Biochemist: How does a binder grip a site where greasy side chains lie between glutamates, beside strands whose backbone is polar? It has to cover the hydrocarbon without leaving charges or amides short of partners. The target is an acyl-CoA thioesterase from the Terrabacteria group, possibly just one domain of it, and the binder is a nanobody.

The target sequence is MDIVPVTTRHLVKNADLNHHGTLFAGRMAEWFVETGLMAAAAFIPVENIVCLNIHNMVFKKPVQLGEIVKFTGKIVLAGRTSLIANICMRVGDTEIVNGFITYVNVGKNGRPIPHNVVIEATREEDIALQEQAKKLHR

The starting nanobody is DVQLVESGGGVVQPGGSLRLSCVASGYTISRYIMGWYRQAPGKEREKVAHILLSGSTLYADSAKGRFTISRDESKNTVYLQMNSLRPEDTAAYYCRAFSLFSAAGYWGQGTLVTVSS

In silico complex, binder last:
Amino acid sequence: MDIVPVTTRHLVKNADLNHHGTLFAGRMAEWFVETGLMAAAAFIPVENIVCLNIHNMVFKKPVQLGEIVKFTGKIVLAGRTSLIANICMRVGDTEIVNGFITYVNVGKNGRPIPHNVVIEATREEDIALQEQAKKLHR
Amino acid sequence: DVQLVESGGGVVQPGGSLRLSCVASGYTISRYIMGWYRQAPGKEREKVAHILLSGSTLYADSAKGRFTISRDESKNTVYLQMNSLRPEDTAAYYCRAFSLFSAAGYWGQGTLVTVSS
Repeated sequence: MDIVPVTTRHLVKNADLNHHGTLFAGRMAEWFVETGLMAAAAFIPVENIVCLNIHNMVFKKPVQLGEIVKFTGKIVLAGRTSLIANICMRVGDTEIVNGFITYVNVGKNGRPIPHNVVIEATREEDIALQEQAKKLHR
Repeated sequence: DVQLVESGGGVVQPGGSLRLSCVASGYTISRYIMGWYRQAPGKEREKVAHILLSGSTLYADSAKGRFTISRDESKNTVYLQMNSLRPEDTAAYYCRAFSLFSAAGYWGQGTLVTVSS
């Protein structure tokens, strides 16, 4: 199955700001994690998805009131019980955050259970992301 | 104590509409993934719709185009607007709250929807 991205967009409003008047990092992280979740939900039921690990999230530049942020998320690697997403956040052409999240498929008791998802990276960009994700997979 | 209380169920003819409500107490709905599930007699419980912390929505294929999940944070309430109802929509409908960091969550007691002529 080809890697197909999910895109989300948010307008930065007053309620989203920190005490410095820029986008609060916690709100950014929420949107970041949710975008990866939406990508994973194309493959496994959302109620079975638990976020296990946010692998490195570096905020390169502050984001201002009134800016529109765009997140792009895609599942780049499937383990036995896990899915690893790459999520990129941009304002215009400027990349603000790029990182990976590991989600786990869990059963009713909260324990990890296998899924049957297969991810095939065919584009050069996606193959590179998959190779990066393999280094994070444990 | 966290509680979820559904309402708005009832008997309706095919093609009709109902709006379900789920009022939460003991927590703020915007901090959870909220969802609607249903269980028909003799069948397994199935997802219907979810609304995420940001307000983004996800729908089961059976619900797309007919049902709309929404929320009103000022009333701490999640809604399911059901249009163009069919007999196969007959089920107990449950509200659920859960988070990305735990499989555990909260369930409501359910509200019955019957679609029959």

Structural biologist: All the structures and effects here are computational, so each verdict reflects a modelled interface and not a laboratory measurement. Numbering runs sequentially along each chain, with no antibody scheme.

At the start, the binder's CDR2 faces a target helix. L52 lies against the target's E34, L37 and M38, while L53 and S54 hydrogen-bond to E34. In CDR3, F98 covers the target's V46 and E47, and L100 and F101 reach the strand residue C51.

Biochemist: The first round is S102->R, in CDR3. What happens?

Structural biologist: Predicted affinity is essentially unchanged. The serine only grazes the target's V50, and the arginine does the same, so its length and charge seem to find no use. The starting design remains the incumbent, meaning the best design so far.

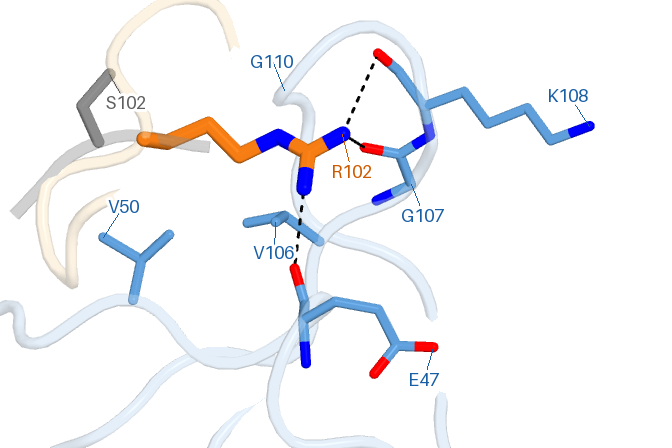
S102->R near target E47, V50 and V106, with the old side chain in gray, the new one in orange and target residues in blue. Dashes in these pictures mark polar contacts in a single prediction; the description keeps to bonds found in a majority of the models.

Biochemist: What about S54->T, in CDR2?

Structural biologist: Predicted affinity decreases. The serine hydrogen-bonds to the target's E34 through both backbone and side chain, whereas the threonine variant cannot be placed reliably. Threonine keeps the hydroxyl, so perhaps its extra methyl disturbs the local geometry. Serine stays.

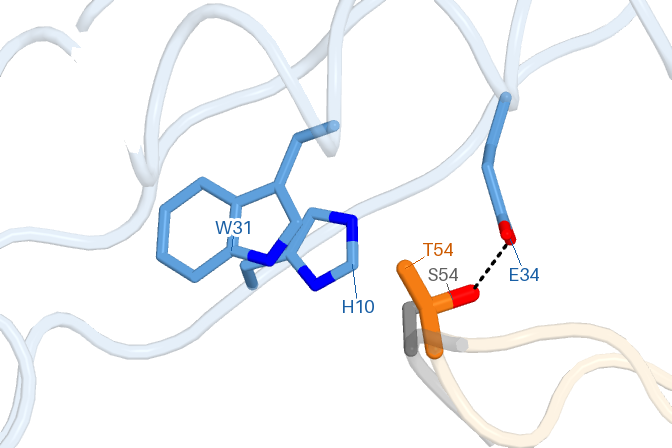
S54->T with target H10, W31 and E34.

Biochemist: And R96->Y, at the base of CDR3?

Structural biologist: There is no appreciable shift in predicted affinity. The arginine just brushes the target's E47, and the tyrosine ring rests against it more fully. Trading a positive charge for that contact appears to be an even exchange, and the incumbent stands.

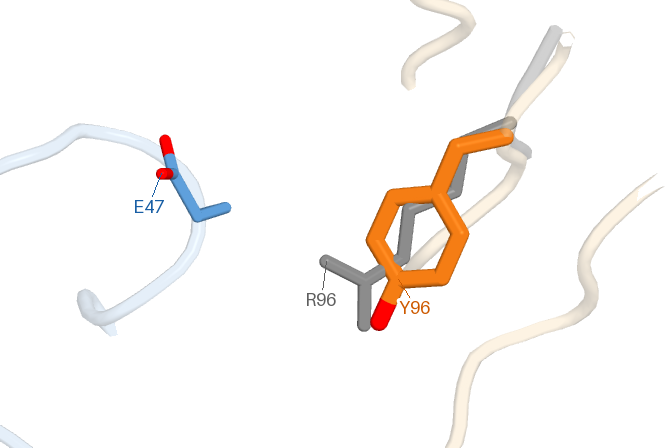
R96->Y beside target E47.

Biochemist: How does A104->P fare, further along CDR3?

Structural biologist: It leaves predicted affinity about where it was. Neither residue makes lasting contact with the target. Proline restricts the backbone, which the loop seems to tolerate without profit, so the mutation is not kept.

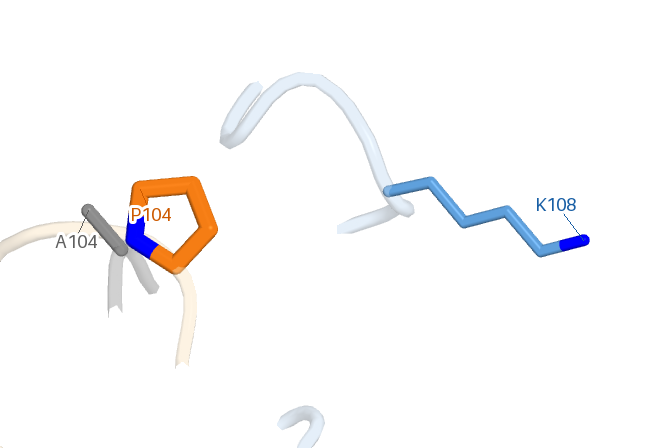
A104->P with target K108.

Biochemist: Next comes a pair, I33->A/L100->A, in CDR1 and CDR3.

Structural biologist: Predicted affinity decreases sharply. In the incumbent, I33 skims the target's L37, while L100 leans on that residue and forms a backbone-to-backbone hydrogen bond with the target's C51. The double mutant has no dependable pose. Removing so much hydrocarbon may undermine the interface or the loops themselves, but this round cannot divide the blame. Both mutations are dropped.

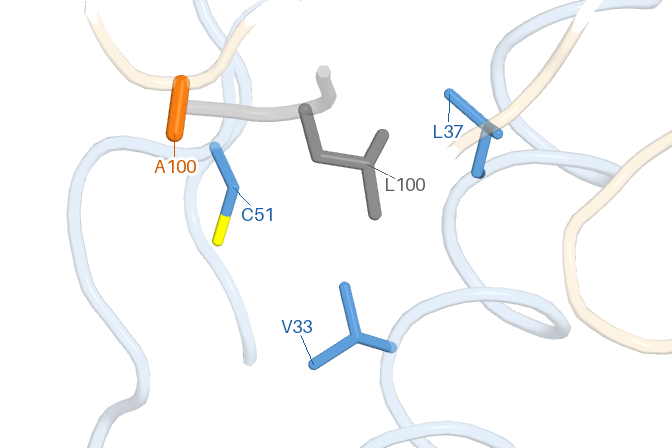
L100->A with target V33, L37 and C51, the variant overlaid on the earlier design's pose.

Biochemist: What does L52->F do in CDR2?

Structural biologist: It increases predicted affinity. The phenylalanine meets the same target residues as the leucine, E34, L37 and M38, and its broad ring plausibly covers that helix face more completely. CDR3 adjusts too. L100 leaves the target's L37 for E34, while F101 gains contact with V33 and takes over the backbone bond to C51. This variant becomes the incumbent.

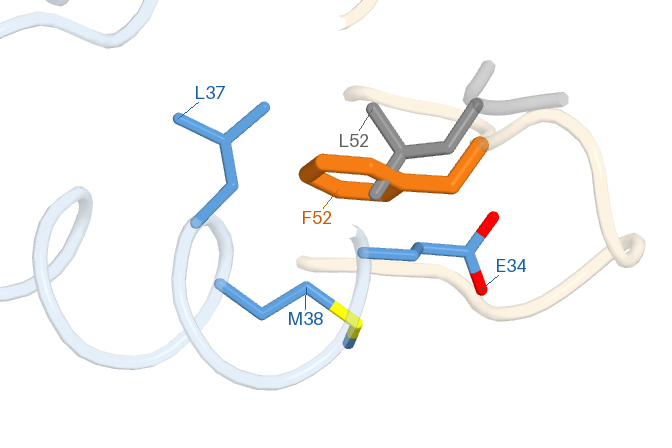
L52->F against target E34, L37 and M38.

Biochemist: On that background, what comes of S56->L/L100->A, in CDR2 and CDR3?

Structural biologist: Together they bring an increase in predicted affinity. S56 sat against the target's M38, and the longer leucine reaches T8 and H10 on a strand. At position 100, the leucine lay on the target's V33 and E34, while the alanine settles against L37 and recovers the C51 backbone bond from F101. The binder's F52 also picks up the target's V46, though A103 loses touch with N48.

Wider coverage, an easier fit for CDR3, or both could be responsible. Alanine is evidently acceptable at 100 here, which casts suspicion on I33->A in the earlier pair, although the backgrounds differ. Both mutations are carried forward.

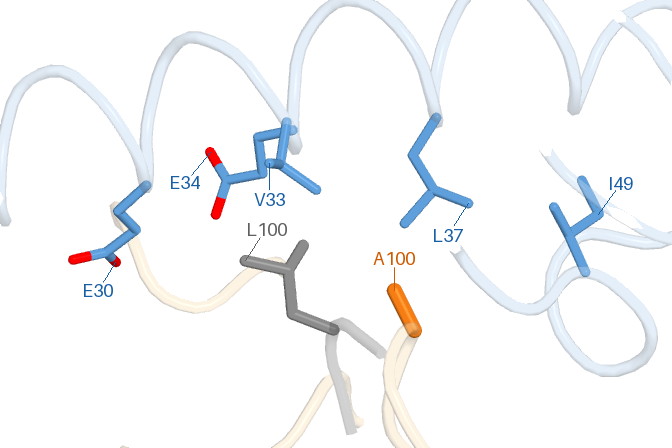
L100->A with target V33, E34, L37 and I49.

Biochemist: What follows from L58->Y, also in CDR2?

Structural biologist: A large decrease in predicted affinity. The leucine nestles against the target's M38, but the tyrosine holds no consistent contact with the target. A rigid ring with a polar tip may be unable to fit where the compact aliphatic group sits. Leucine is retained.

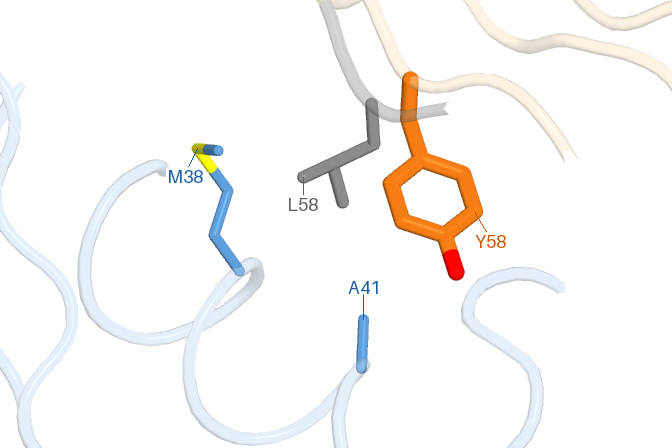
L58->Y near target M38 and A41.

Biochemist: And A100->T, back in CDR3?

Structural biologist: Predicted affinity increases. Threonine preserves the alanine's contact with the target's L37 and its backbone bond to C51, then adds hydrogen bonds from its hydroxyl to the backbone of I49 and C51. That probably suits a spot where a hydrophobic helix residue adjoins a strand with available backbone groups, since one small side chain serves both. T100 joins the incumbent.

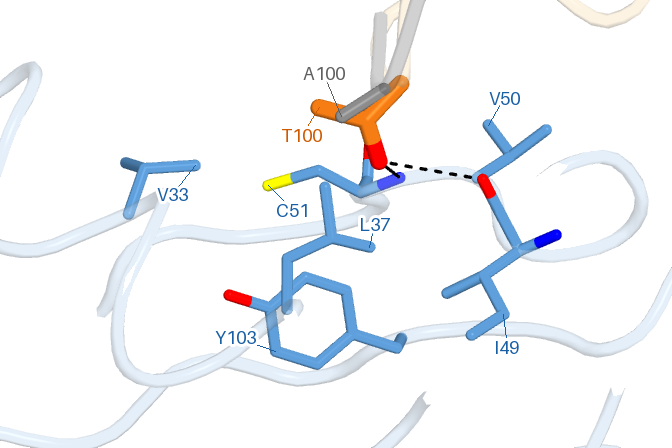
A100->T among target L37, I49, V50 and C51.

Biochemist: What is the result of S54->K in CDR2?

Structural biologist: Predicted affinity decreases steeply. A lysine might look like a natural partner for the target's E34, but the serine's two hydrogen bonds give way to a complex with no trustworthy pose. A long, flexible amine apparently cannot replace a hydroxyl held close to the backbone. The incumbent is unchanged.

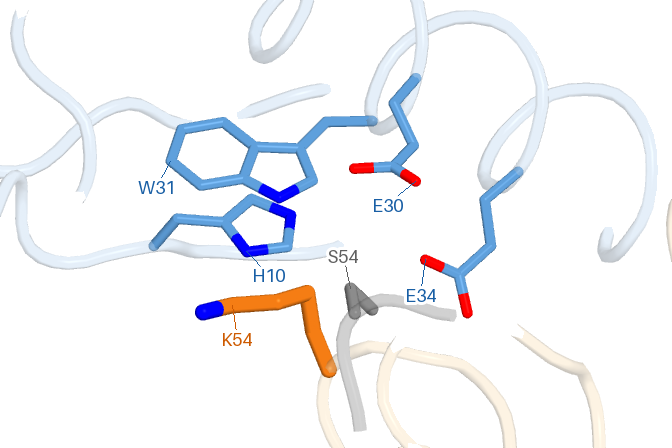
S54->K with target H10, E30, W31 and E34.

Biochemist: And S54->G?

Structural biologist: This also produces a large decrease in predicted affinity, and the binder's placement is again uncertain. Glycine cannot crowd anything, so excess bulk is not the whole story at this position. It removes the hydroxyl that bonds to the target's E34 and may loosen the loop. Serine remains.

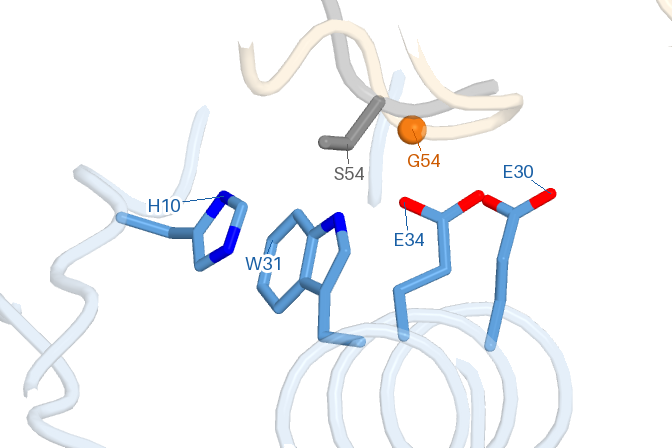
S54->G with target H10, E30, W31 and E34.

Biochemist: What about R96->K in CDR3?

Structural biologist: That gives an increase in predicted affinity. In the incumbent the arginine now lies against the target's E47, whereas the lysine makes only glancing contact, so the contacts do not explain the gain. Tyrosine earlier made more contact without benefit, which suggests that covering E47 is not what matters at 96. The lysine is carried forward.

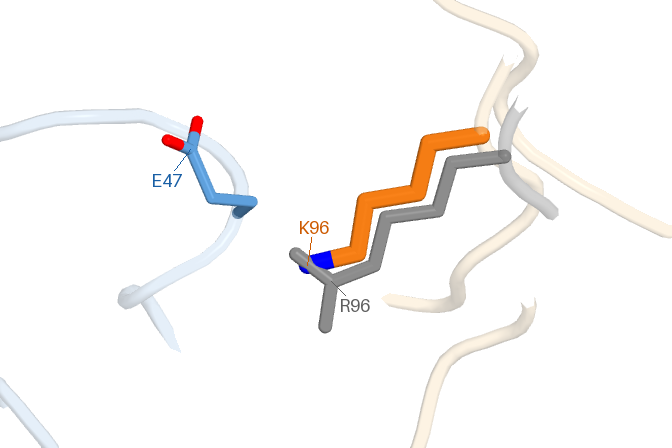
R96->K beside target E47.

Biochemist: Suppose CDR2 gets its original leucine back, with F52->L?

Structural biologist: Predicted affinity decreases. The leucine still meets the target's E34, L37 and M38, but lacks the ring's reach to V46. The binder's L58 picks up V46 instead, and the T100 hydroxyl loses its bond to the target's C51. Phenylalanine is thus favored in two backgrounds, perhaps partly because it influences how CDR3 sits. F52 stays.

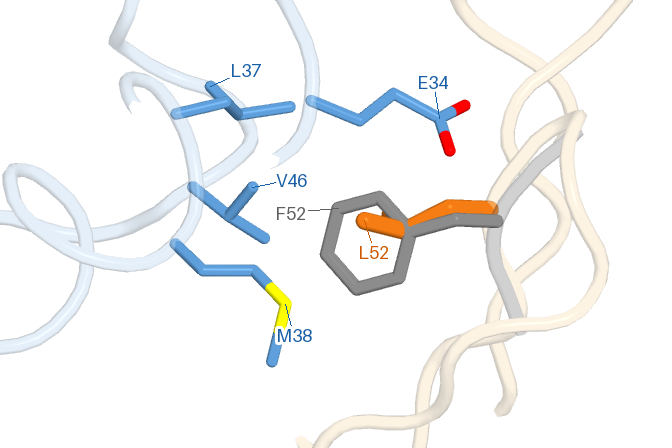
F52->L with target E34, L37, M38 and V46.

Biochemist: How does F98->H turn out in CDR3?

Structural biologist: Predicted affinity decreases markedly. Like phenylalanine, histidine lies over the target's V46 and E47, and it adds hydrogen bonds to the backbone of V46, E47 and I49. The binder's I33 also closes in on the target's L37 and V46. However, F52 loses V46, and the T100 hydroxyl loses both its bonds to the strand.

The polar ring seems to gain its bonds at the expense of a better arrangement, and burying it presumably costs more in lost hydration. The incumbent keeps F98.

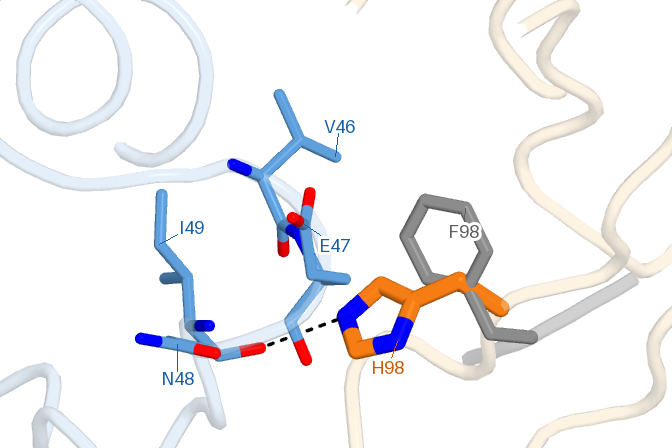
F98->H with target V46, E47, N48 and I49.

Biochemist: And S54->D in CDR2?

Structural biologist: The decrease in predicted affinity is large, and no reliable pose emerges. Aspartate would put a negative charge where serine bonds to the target's E34, so repulsion is plausible. Given threonine, lysine and glycine as well, the broader inference is that this position needs a small, unbranched hydrogen-bond donor. The mutation is discarded.

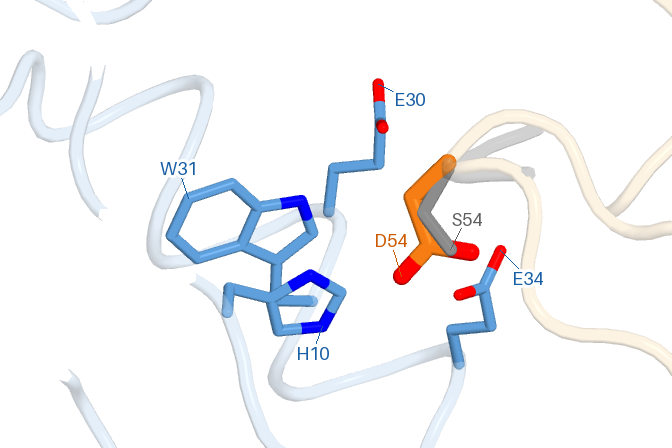
S54->D with target H10, E30, W31 and E34, the variant superimposed on the earlier design's pose.

Biochemist: Which design comes out best overall?

Structural biologist: The one carrying L52->F/S56->L/R96->K/L100->T. Its predicted affinity is far higher than that of the starting nanobody, and its interface is modelled with confidence.

Its sequence is DVQLVESGGGVVQPGGSLRLSCVASGYTISRYIMGWYRQAPGKEREKVAHIFLSGLTLYADSAKGRFTISRDESKNTVYLQMNSLRPEDTAAYYCKAFSTFSAAGYWGQGTLVTVSS

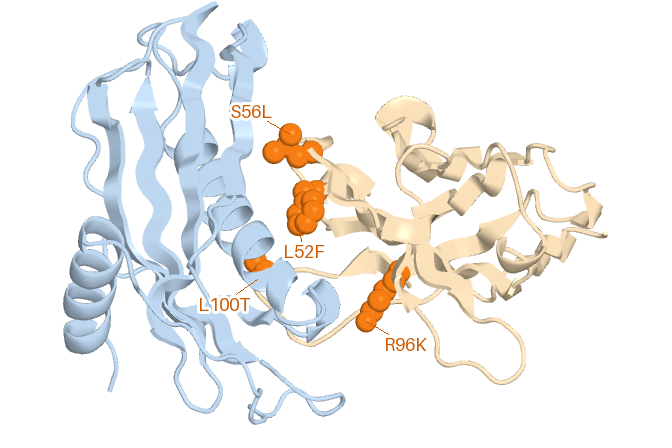
The whole final complex, with the target in pale blue, the binder in pale orange and side chains that differ from the start as orange spheres.

Biochemist: So what does this target want from a binder?

Structural biologist: The predictions favor hydrophobic cover for the target's L37, M38 and V46, supplied by phenylalanines at binder positions 52 and 98 and a leucine at 58. The binder's L56 extends that cover to the target's T8 and H10, though its contribution is never isolated. F101 meets the target's V33 and C51, and the framework residues Y37 and the CDR2 residue H50 meet E47 and V46 respectively, but those three binder positions go untested.

Two small hydroxyl residues appear to anchor the binder: serine at 54 for the target's E34, and threonine at 100 for the backbone of I49 and C51. Lysine is preferred at 96 for unclear reasons, while the mutations at 102 and 104 make little difference.

The predictions argue against replacing S54, putting tyrosine at 58 or histidine at 98, and trimming 33 and 100 together. Above all, they favor new hydrogen bonds that leave the neighboring packing and existing bonds intact.